The target is ribosome maturation factor RimM from Bacteroidota.

Target sequence: MQKQGYFLFGRVSKTHGVKGELNIRIDVDNPYEFESLKMMFIEINKNLIPYFIQEMRISGQKAFVSLVDINSVEKAAVLCGRDIYLPEALIPRLDENQFYLQEIIGYEVTDIHFGPLGKVQDVIELPQQNLMQLLVDGHEILVPIHDETIVGIDKVRKSIEIEAPDGLIDLYLSN

Starting binder sequence: MTLDEIFAMLLDTLRNYENSEDFELVAEQINSAFNYFEEKGELSPEGKELRKEFIEIVKEHRRKHR

Structure prediction before any mutation:
């Protein structure tokens, strides 16, 4: 299969476990845009072979993936070291202020009133709300993530502007 | 892309693969996917029609390359 109309997504790095699961390295700028990916192409002998995804979990520039019919270490090992391509038509699109929760880990945070707050350390998912975890001068700050607290996102500069609830930041820092 | 759209794209690719030495490997992966999604109950009516079309593509390829 010709590679025209395809882009390099990453590479199969190694097998994971005994069930034929794989670890992959992801080479695109924002891997979390592809969390709903249903299939990928793996280059074998200069041809692109389609593989369908049963499960994929993205963590930074890496992912754990389980592929249809790849259900043993022996089958998975054949794929190790091979490049992964996607058709350009599979590139997802989001509005400028939409983001995946895992995407913002490591972003530089600025509150419109308080100013710089360092980097997002983690995201905490709760049944009723999601929280952004910040570490400022050794103090943990938990900021609710919703339409009223997220002012803007710059995915190129990897920065996020927030408006924390009144007094929240001061409360955490007074401890 | 929906699952149906992905299958449709793959069938178009498979037709253009007629002279590729890897046709059978690609067809095997597509067939495994059809089986998997049917077993999960996720193969739509359009997906089932695409599967019938897939079978004809493979039969025709094998007839031409006996």
């Amino acid at each position: 299969m010709q590679k025209q109309g395809y882009f390099l997504f990453g590479r199969v790095s190694k097998t994971h476990g005994v069930k034929g699961e794989l670890n992959i390295r992801i080479d695109v700028d924002n891997p979390y845009e592809f969390e709903s990916l249903k299939m990928m192409f793996i280059e074998i002998n200069k041809n692109l072979i389609p593989y369908f995804i049963q499960e994929m979990r993205i963590s930074g520039q890496k992912a754990f993936v389980s592929l249809v019919d790849i259900n043993s270490v022996e089958k998975a090992a054949v794929l190790c070291g091979r490049d992964i391509y996607l058709p350009e038509a599979l590139i997802p699109r989001l509005d400028e202020n939409q983001f995946y929760l895992q995407e913002i880990i490591g972003y530089e945070v600025t509150d419109i009133h308080f100013g710089p707050l360092g980097k997002v350390q983690d995201v905490i998912e709760l049944p009723q709300q999601n929280l952004m975890q910040l570490l400022v001068d050794g103090h943990e700050i938990l900021v609710p993530i919703h339409d009223e607290t997220i002012v803007g996102i710059d995915k190129v500069r990897k920065s996020i502007e927030i408006e924390a609830p009144d007094g929240l930041i001061d409360l955490y820092l007074s401890n | 892309m929906t699952l149906d759209e992905i299958f449709a794209m793959l069938l178009d690719t498979l037709r253009n693969y007629e002279n590729s030495e890897d046709f059978e490997l690609v067809a095997e992966q597509i067939n495994s996917a059809f089986n998997y999604f049917e077993e999960k109950g996720e193969l739509s009516p359009e997906g089932k029609e695409l599967r019938k079309e897939f079978i004809e593509i493979v039969k025709e390829h094998r007839r031409k390359h006996r």

All structures and binding effects here are predictions from modelled complexes, not measurements.

Q: Consider the binder swaps F7I and Y36D, with the starting design as the reference. Do they raise, lower or preserve predicted binding?

A: They lower it sharply. In binder helix 1, F7 rests against target F52; I7 loses that contact, as does the neighbouring I6. In helix 2, Y36 reaches target Q54 and V68, but D36 reaches only V68. Both lost rings may matter, and the reference stays.

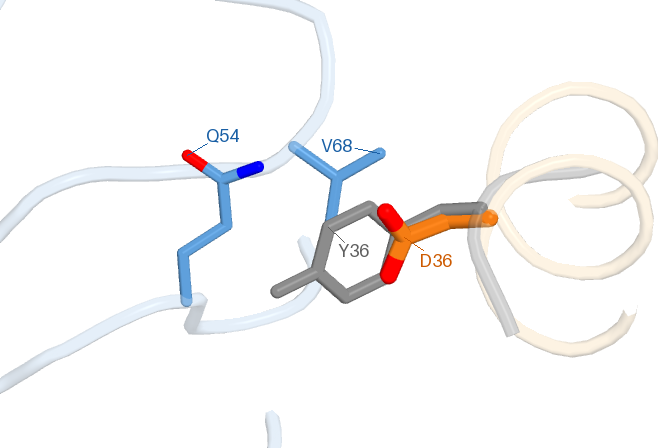
Y36D beside target Q54 and V68, with the old side chain gray, the new one orange and target residues blue. Only one of the repeated predictions is pictured each time, with dashes for its possible hydrogen bonds; the description keeps to bonds found in a majority of the models.

Q: Do M1F, L10V and F37I weaken the predicted interaction?

A: Yes, they weaken it. F1, in the binder's opening loop, keeps methionine's contacts with target A89 and L90. However, L10 in helix 1 spans target F41, P50 and F52, while V10 reaches only F52. In helix 2, I37 loses the F52 contact that F37 makes. The shorter side chains probably leave this hydrophobic strand surface less well covered.

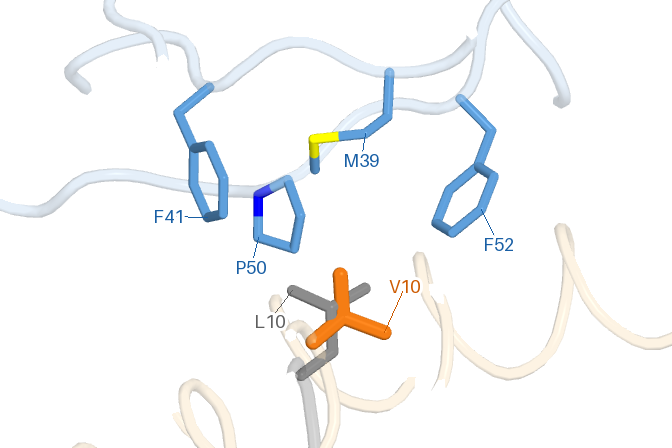
L10V with target M39, F41, P50 and F52.

Q: Categorise L25F with F37M: predicted to be affinity-enhancing, affinity-reducing or affinity-neutral?

A: Affinity-reducing in the model. In helix 2, F25 still meets target I49 and M37 still meets target F52, so these contacts do not explain the drop. Small losses elsewhere, including binder I6 against target M39, may reflect a poorer fit.

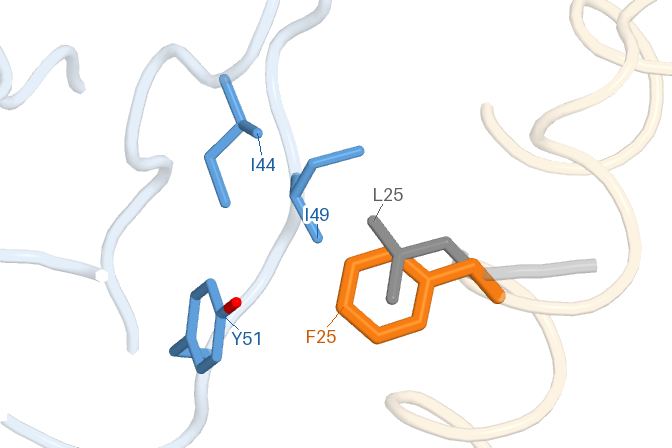
L25F with target I44, I49 and Y51.

Q: Consider S32A and A33G. Do they raise, lower or preserve predicted binding?

A: They raise it, and this variant becomes the reference. Both sit in helix 2. A32 lies against target D69 as serine does, while G33 only grazes target F52, which alanine contacts. No new contact accounts for the gain; smaller side chains may let the helix settle more comfortably.

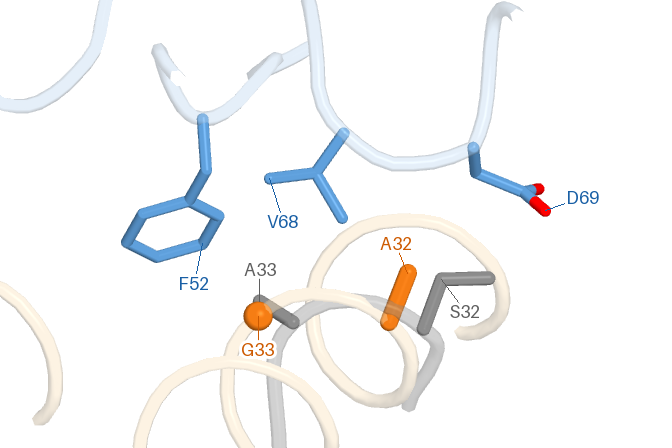
S32A and A33G with target F52, V68 and D69.

Q: Do Y17F, V26A and E60D weaken the predicted interaction?

A: No, it is essentially unaffected, and the reference stays. In helix 1, F17 gives up tyrosine's hydrogen bond to the target L48 backbone, but keeps N47 and adds I49. In helix 2, A26 largely withdraws from target P50, which binder I30 now touches. Position 60, in helix 3, makes no lasting contact either way. Gains and losses may cancel.

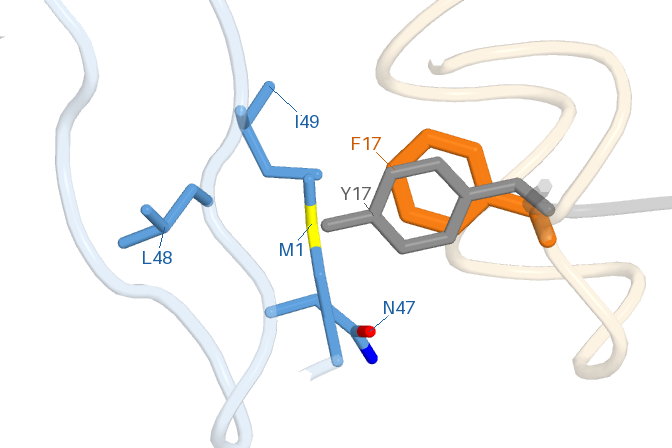
Y17F with target M1, N47, L48 and I49.

Q: How does the model categorise the effect of V26W with Q29L on affinity?

A: As neutral. W26 keeps valine's contact with target P50, adds F41 and hydrogen-bonds to the L48 backbone, while binder Y17 loses its own bond to that backbone. One helical turn along, L29 keeps target Y51 but loses P50. The indole seems to fit, but the pair mostly trades contacts and is not kept.

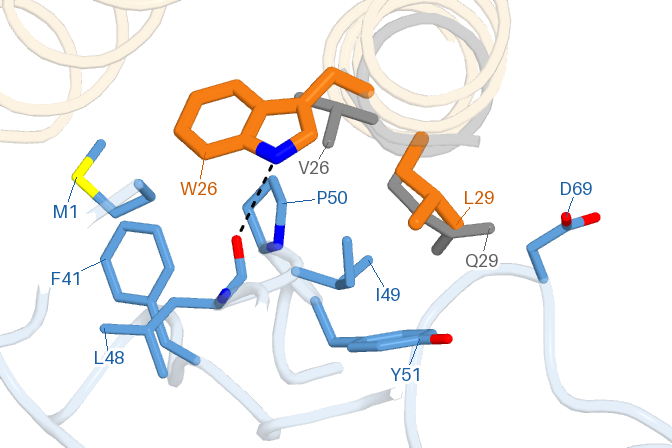
Q29L and V26W with target F41, L48, P50 and Y51.

Q: Consider F7I with Y36K. What happens to predicted binding?

A: It falls sharply. K36 retains tyrosine's partners, target Q54 and V68, and adds a hydrogen bond to Q54. Yet I7 hardly reaches target F52, and binder I6 again loses it. Two large drops now share F7I, which points to the ring at position 7 without isolating it.

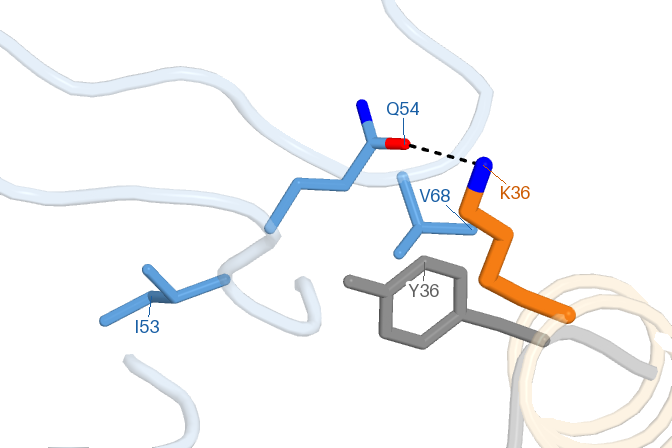
Y36K with target I53, Q54 and V68.

Q: Do I6F, T13Y and F37I weaken the predicted interaction?

A: Yes, greatly. In helix 1, F6 keeps target K38 and M39 but exchanges F52 for L90, and I37 also loses F52. Y13 improves on threonine's faint contact with target F41 and bonds to the L48 backbone, while binder Y17 loses that bond. Stripping two partners from F52 probably outweighs these additions.

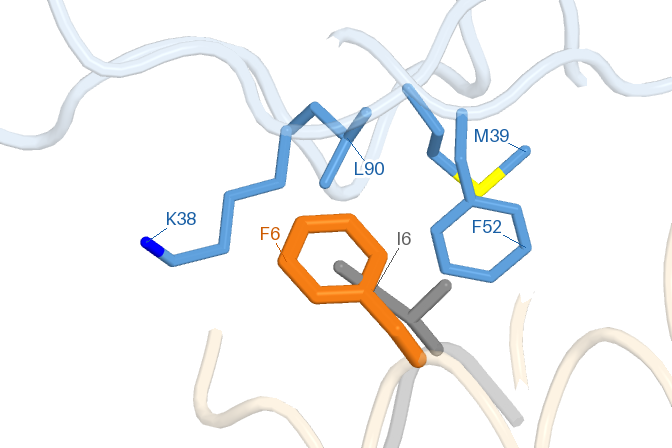
I6F with target K38, M39, F52 and L90.

Q: Categorise I6P, Y17F and L25F by their predicted effect on affinity.

A: Strongly affinity-reducing in the model. P6 touches target M39 and L90 but loses K38 and F52. F17 here has no stable partner, giving up target N47 and L48, while F25 stays against I49. Proline cannot donate a backbone hydrogen bond, so it may distort helix 1.

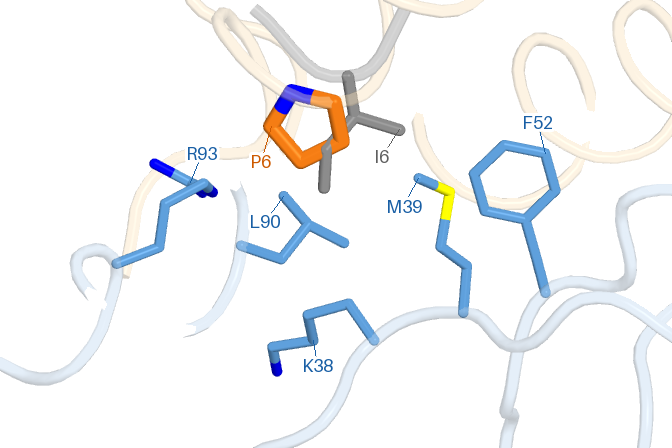
I6P with target K38, M39, F52 and L90.

Q: Consider Y17E, L25Q and E28V. Do they raise, lower or preserve predicted binding?

A: They preserve it, and the reference stays. E17 loses the bond to target L48 and only brushes N47, while Q25 maintains the I49 contact. In helix 2, V28 removes a negative charge near target D69, and binder Q29 gains a hydrogen bond to D69. Relief from repulsion may offset the lost ring.

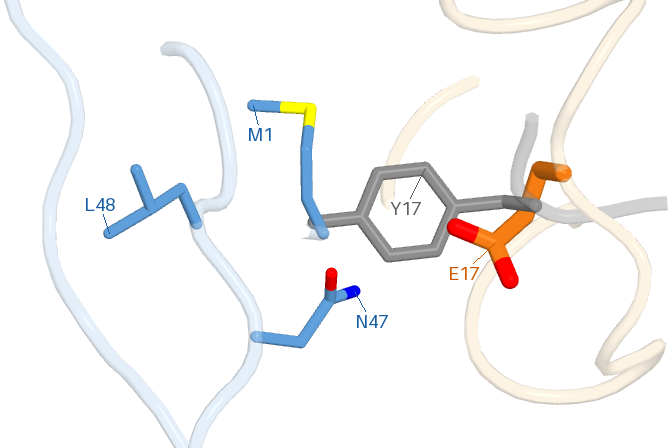
Y17E with target M1, N47 and L48.

Q: Do F7M, M9T and T13I weaken the predicted interaction?

A: Yes, it weakens. In helix 1, M7 still touches target F52, although binder I6 no longer does. M9 reaches target F41 and P87, and the shorter T9 reaches neither. I13 makes firmer contact with F41 than threonine, apparently too little to compensate.

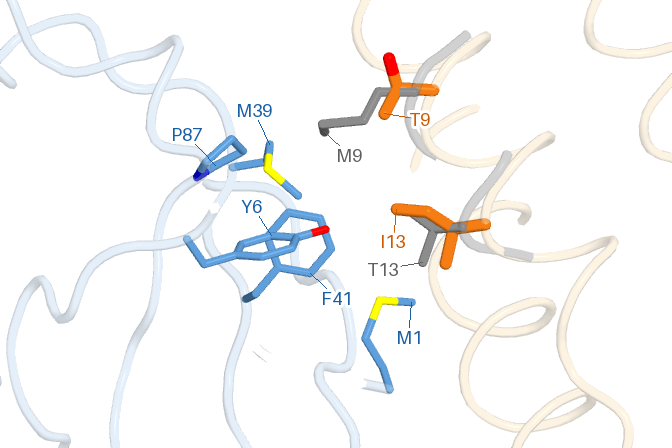
T13I and M9T with target Y6, F41 and P87.

Q: How does the model categorise the effect of M1V with G33Y on affinity?

A: As a large reduction. V1 leaves target A89 and L90 and merely skims K38. Y33 replaces glycine's faint touch with contacts to target Y51, F52 and V68, but binder D22 and L25 lose target I49, and V26 loses P50. The ring may wedge helix 2 away, though the loss at position 1 could also contribute.

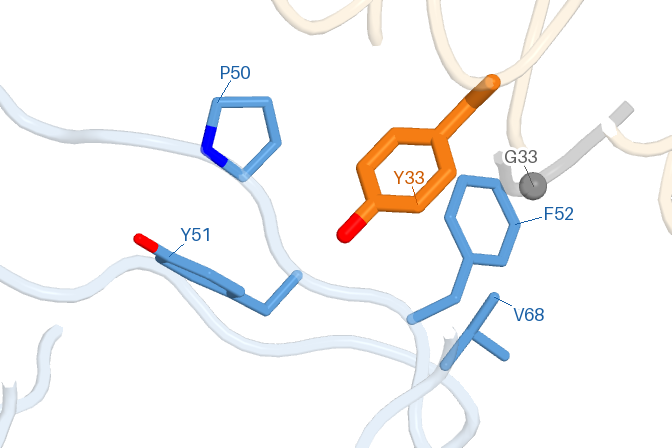
G33Y with target P50, Y51, F52 and V68.

Q: Consider L10P with L25I. What happens to predicted binding?

A: It drops steeply. I25 keeps leucine's contact with target I49. P10 touches target M39 and P50 but loses F41 and F52, and binder M9 loses F41 too. Proline probably both disturbs helix 1 and leaves a hydrophobic gap.

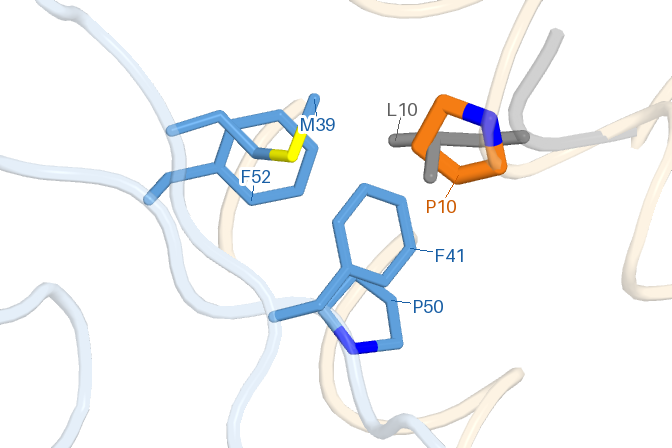
L10P with target M39, F41, P50 and F52.

Q: Do T13V, Y17F and D22Y weaken the predicted interaction?

A: No, the modelled interaction tightens, and this variant becomes the reference. V13 sits against target F41, which threonine only grazes. F17 trades the bond to target L48 for contact with I49, keeping N47. In helix 2, Y22 retains aspartate's contacts with target N47 and I49, but hydrogen-bonds to the loop residue N45 instead of N47. Binder V26 also gains I49. Better nonpolar cover of F41 and I49 is a plausible cause, though no single swap can take the credit.

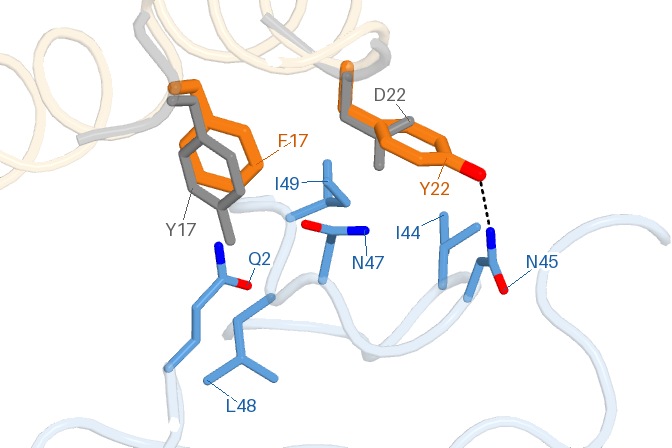
D22Y and Y17F with target N45, N47, L48 and I49.

Q: Categorise L3D, E28R and Y36W by their predicted effect on affinity.

A: Affinity-neutral in the model, so they are not kept. In helix 1, D3 replaces leucine's marginal contacts with a salt bridge to target K38. R28 turns repulsion from target D69 into another salt bridge, but approaches the positive K75. W36 keeps target Q54 and V68, while binder I6 loses K38 and M39. Surface salt bridges compete with water, which may limit their value.

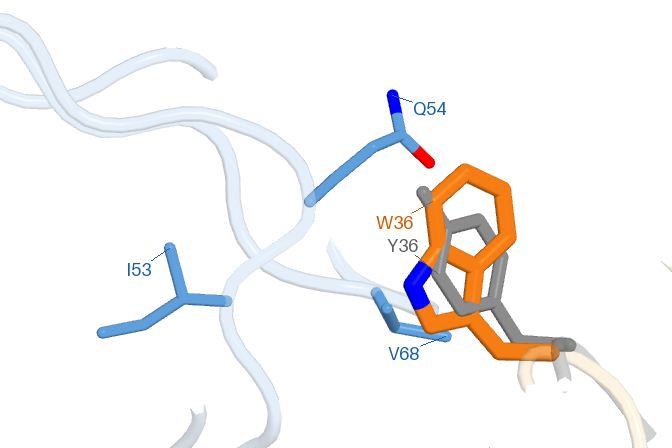
Y36W with target I53, Q54 and V68.

Q: Consider A32Y with Y36L. Do they raise, lower or preserve predicted binding?

A: They preserve it, and the reference stays. L36 loses target Q54 and only brushes I53 and V68. Y32 keeps alanine's contact with target D69, hydrogen-bonds to it and adds V68. One ring may be standing in for the other.

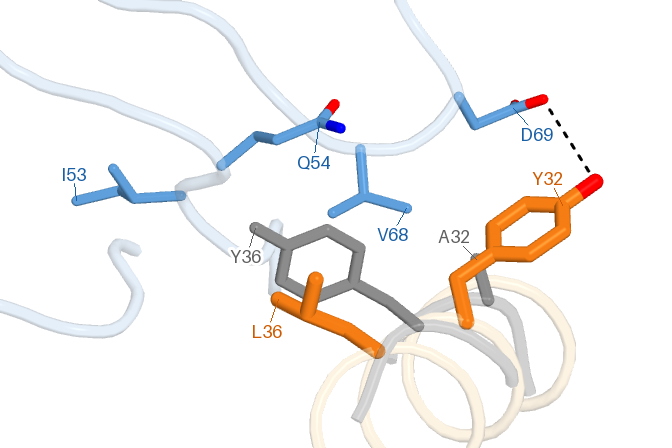
A32Y and Y36L with target I53, Q54, V68 and D69.

Q: Do M9S and F17R weaken the predicted interaction?

A: Yes, they do. S9 loses target F41 and P87, and R17 loses N47 and I49. Binder V13 also slips off F41, and Y22 bonds to the target L48 backbone instead of N45. Since a variant with charged E17 holds its ground and one with T9 does not, shortening M9 is the likelier cause.

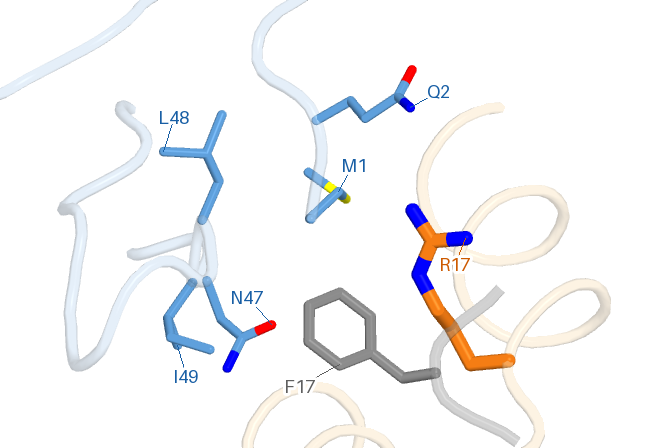
F17R with target N47, L48 and I49.

Q: How does the model categorise the effect of L3K with L10E on affinity?

A: As a reduction. K3 loses leucine's already faint contacts with target K38 and F52. E10 keeps target P50 and F52 but loses F41, and probably pays for placing a charge among nonpolar side chains.

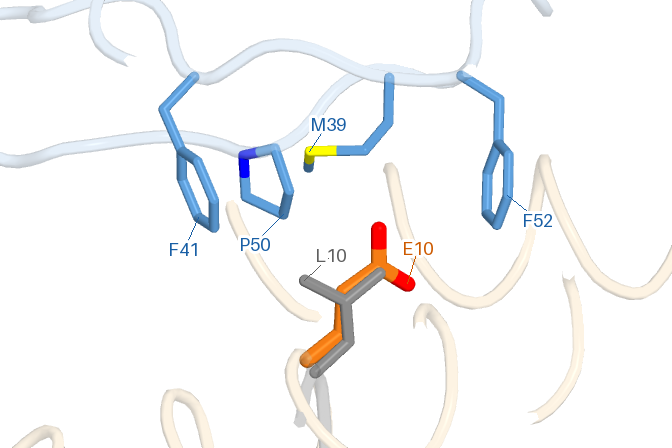
L10E with target M39, F41, P50 and F52.

The best design overall carries S32A, A33G, T13V, Y17F and D22Y. Its interface is modelled with confidence, and its predicted binding is far better than that of the starting design.

Final binder sequence: MTLDEIFAMLLDVLRNFENSEYFELVAEQINAGFNYFEEKGELSPEGKELRKEFIEIVKEHRRKHR

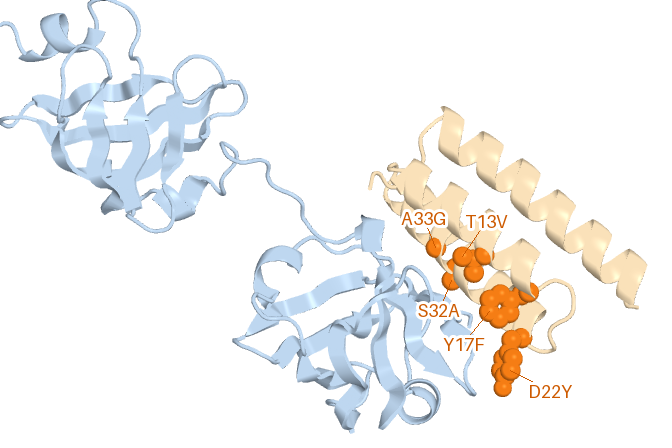
The final complex, with the target pale blue, the binder pale orange and side chains that differ from the start as orange spheres.

The predictions favor hydrophobic cover of the target's strands, especially F52, F41 and P50. Binder I6, F7, L10 and F37 surround F52, and M9 reaches F41 and P87. Every variant altering one of these five fares worse, though always alongside other swaps. The modelled preference is thus for aromatic rings at 7 and 37, branched aliphatic chains at 6 and 10, and a long nonpolar chain at 9.

The favored combinations also place small residues at binder positions 32 and 33, valine at 13 against target F41, and rings at 17 and 22 over target N47 and I49, with Y22 bonding to N45. Positions 26, 28, 32 and 36 tolerate other side chains in some combinations, but added salt bridges bring no net predicted gain. The predictions argue against proline in helix 1, charge at 10, bulk at 33, and swaps that uncover target F52.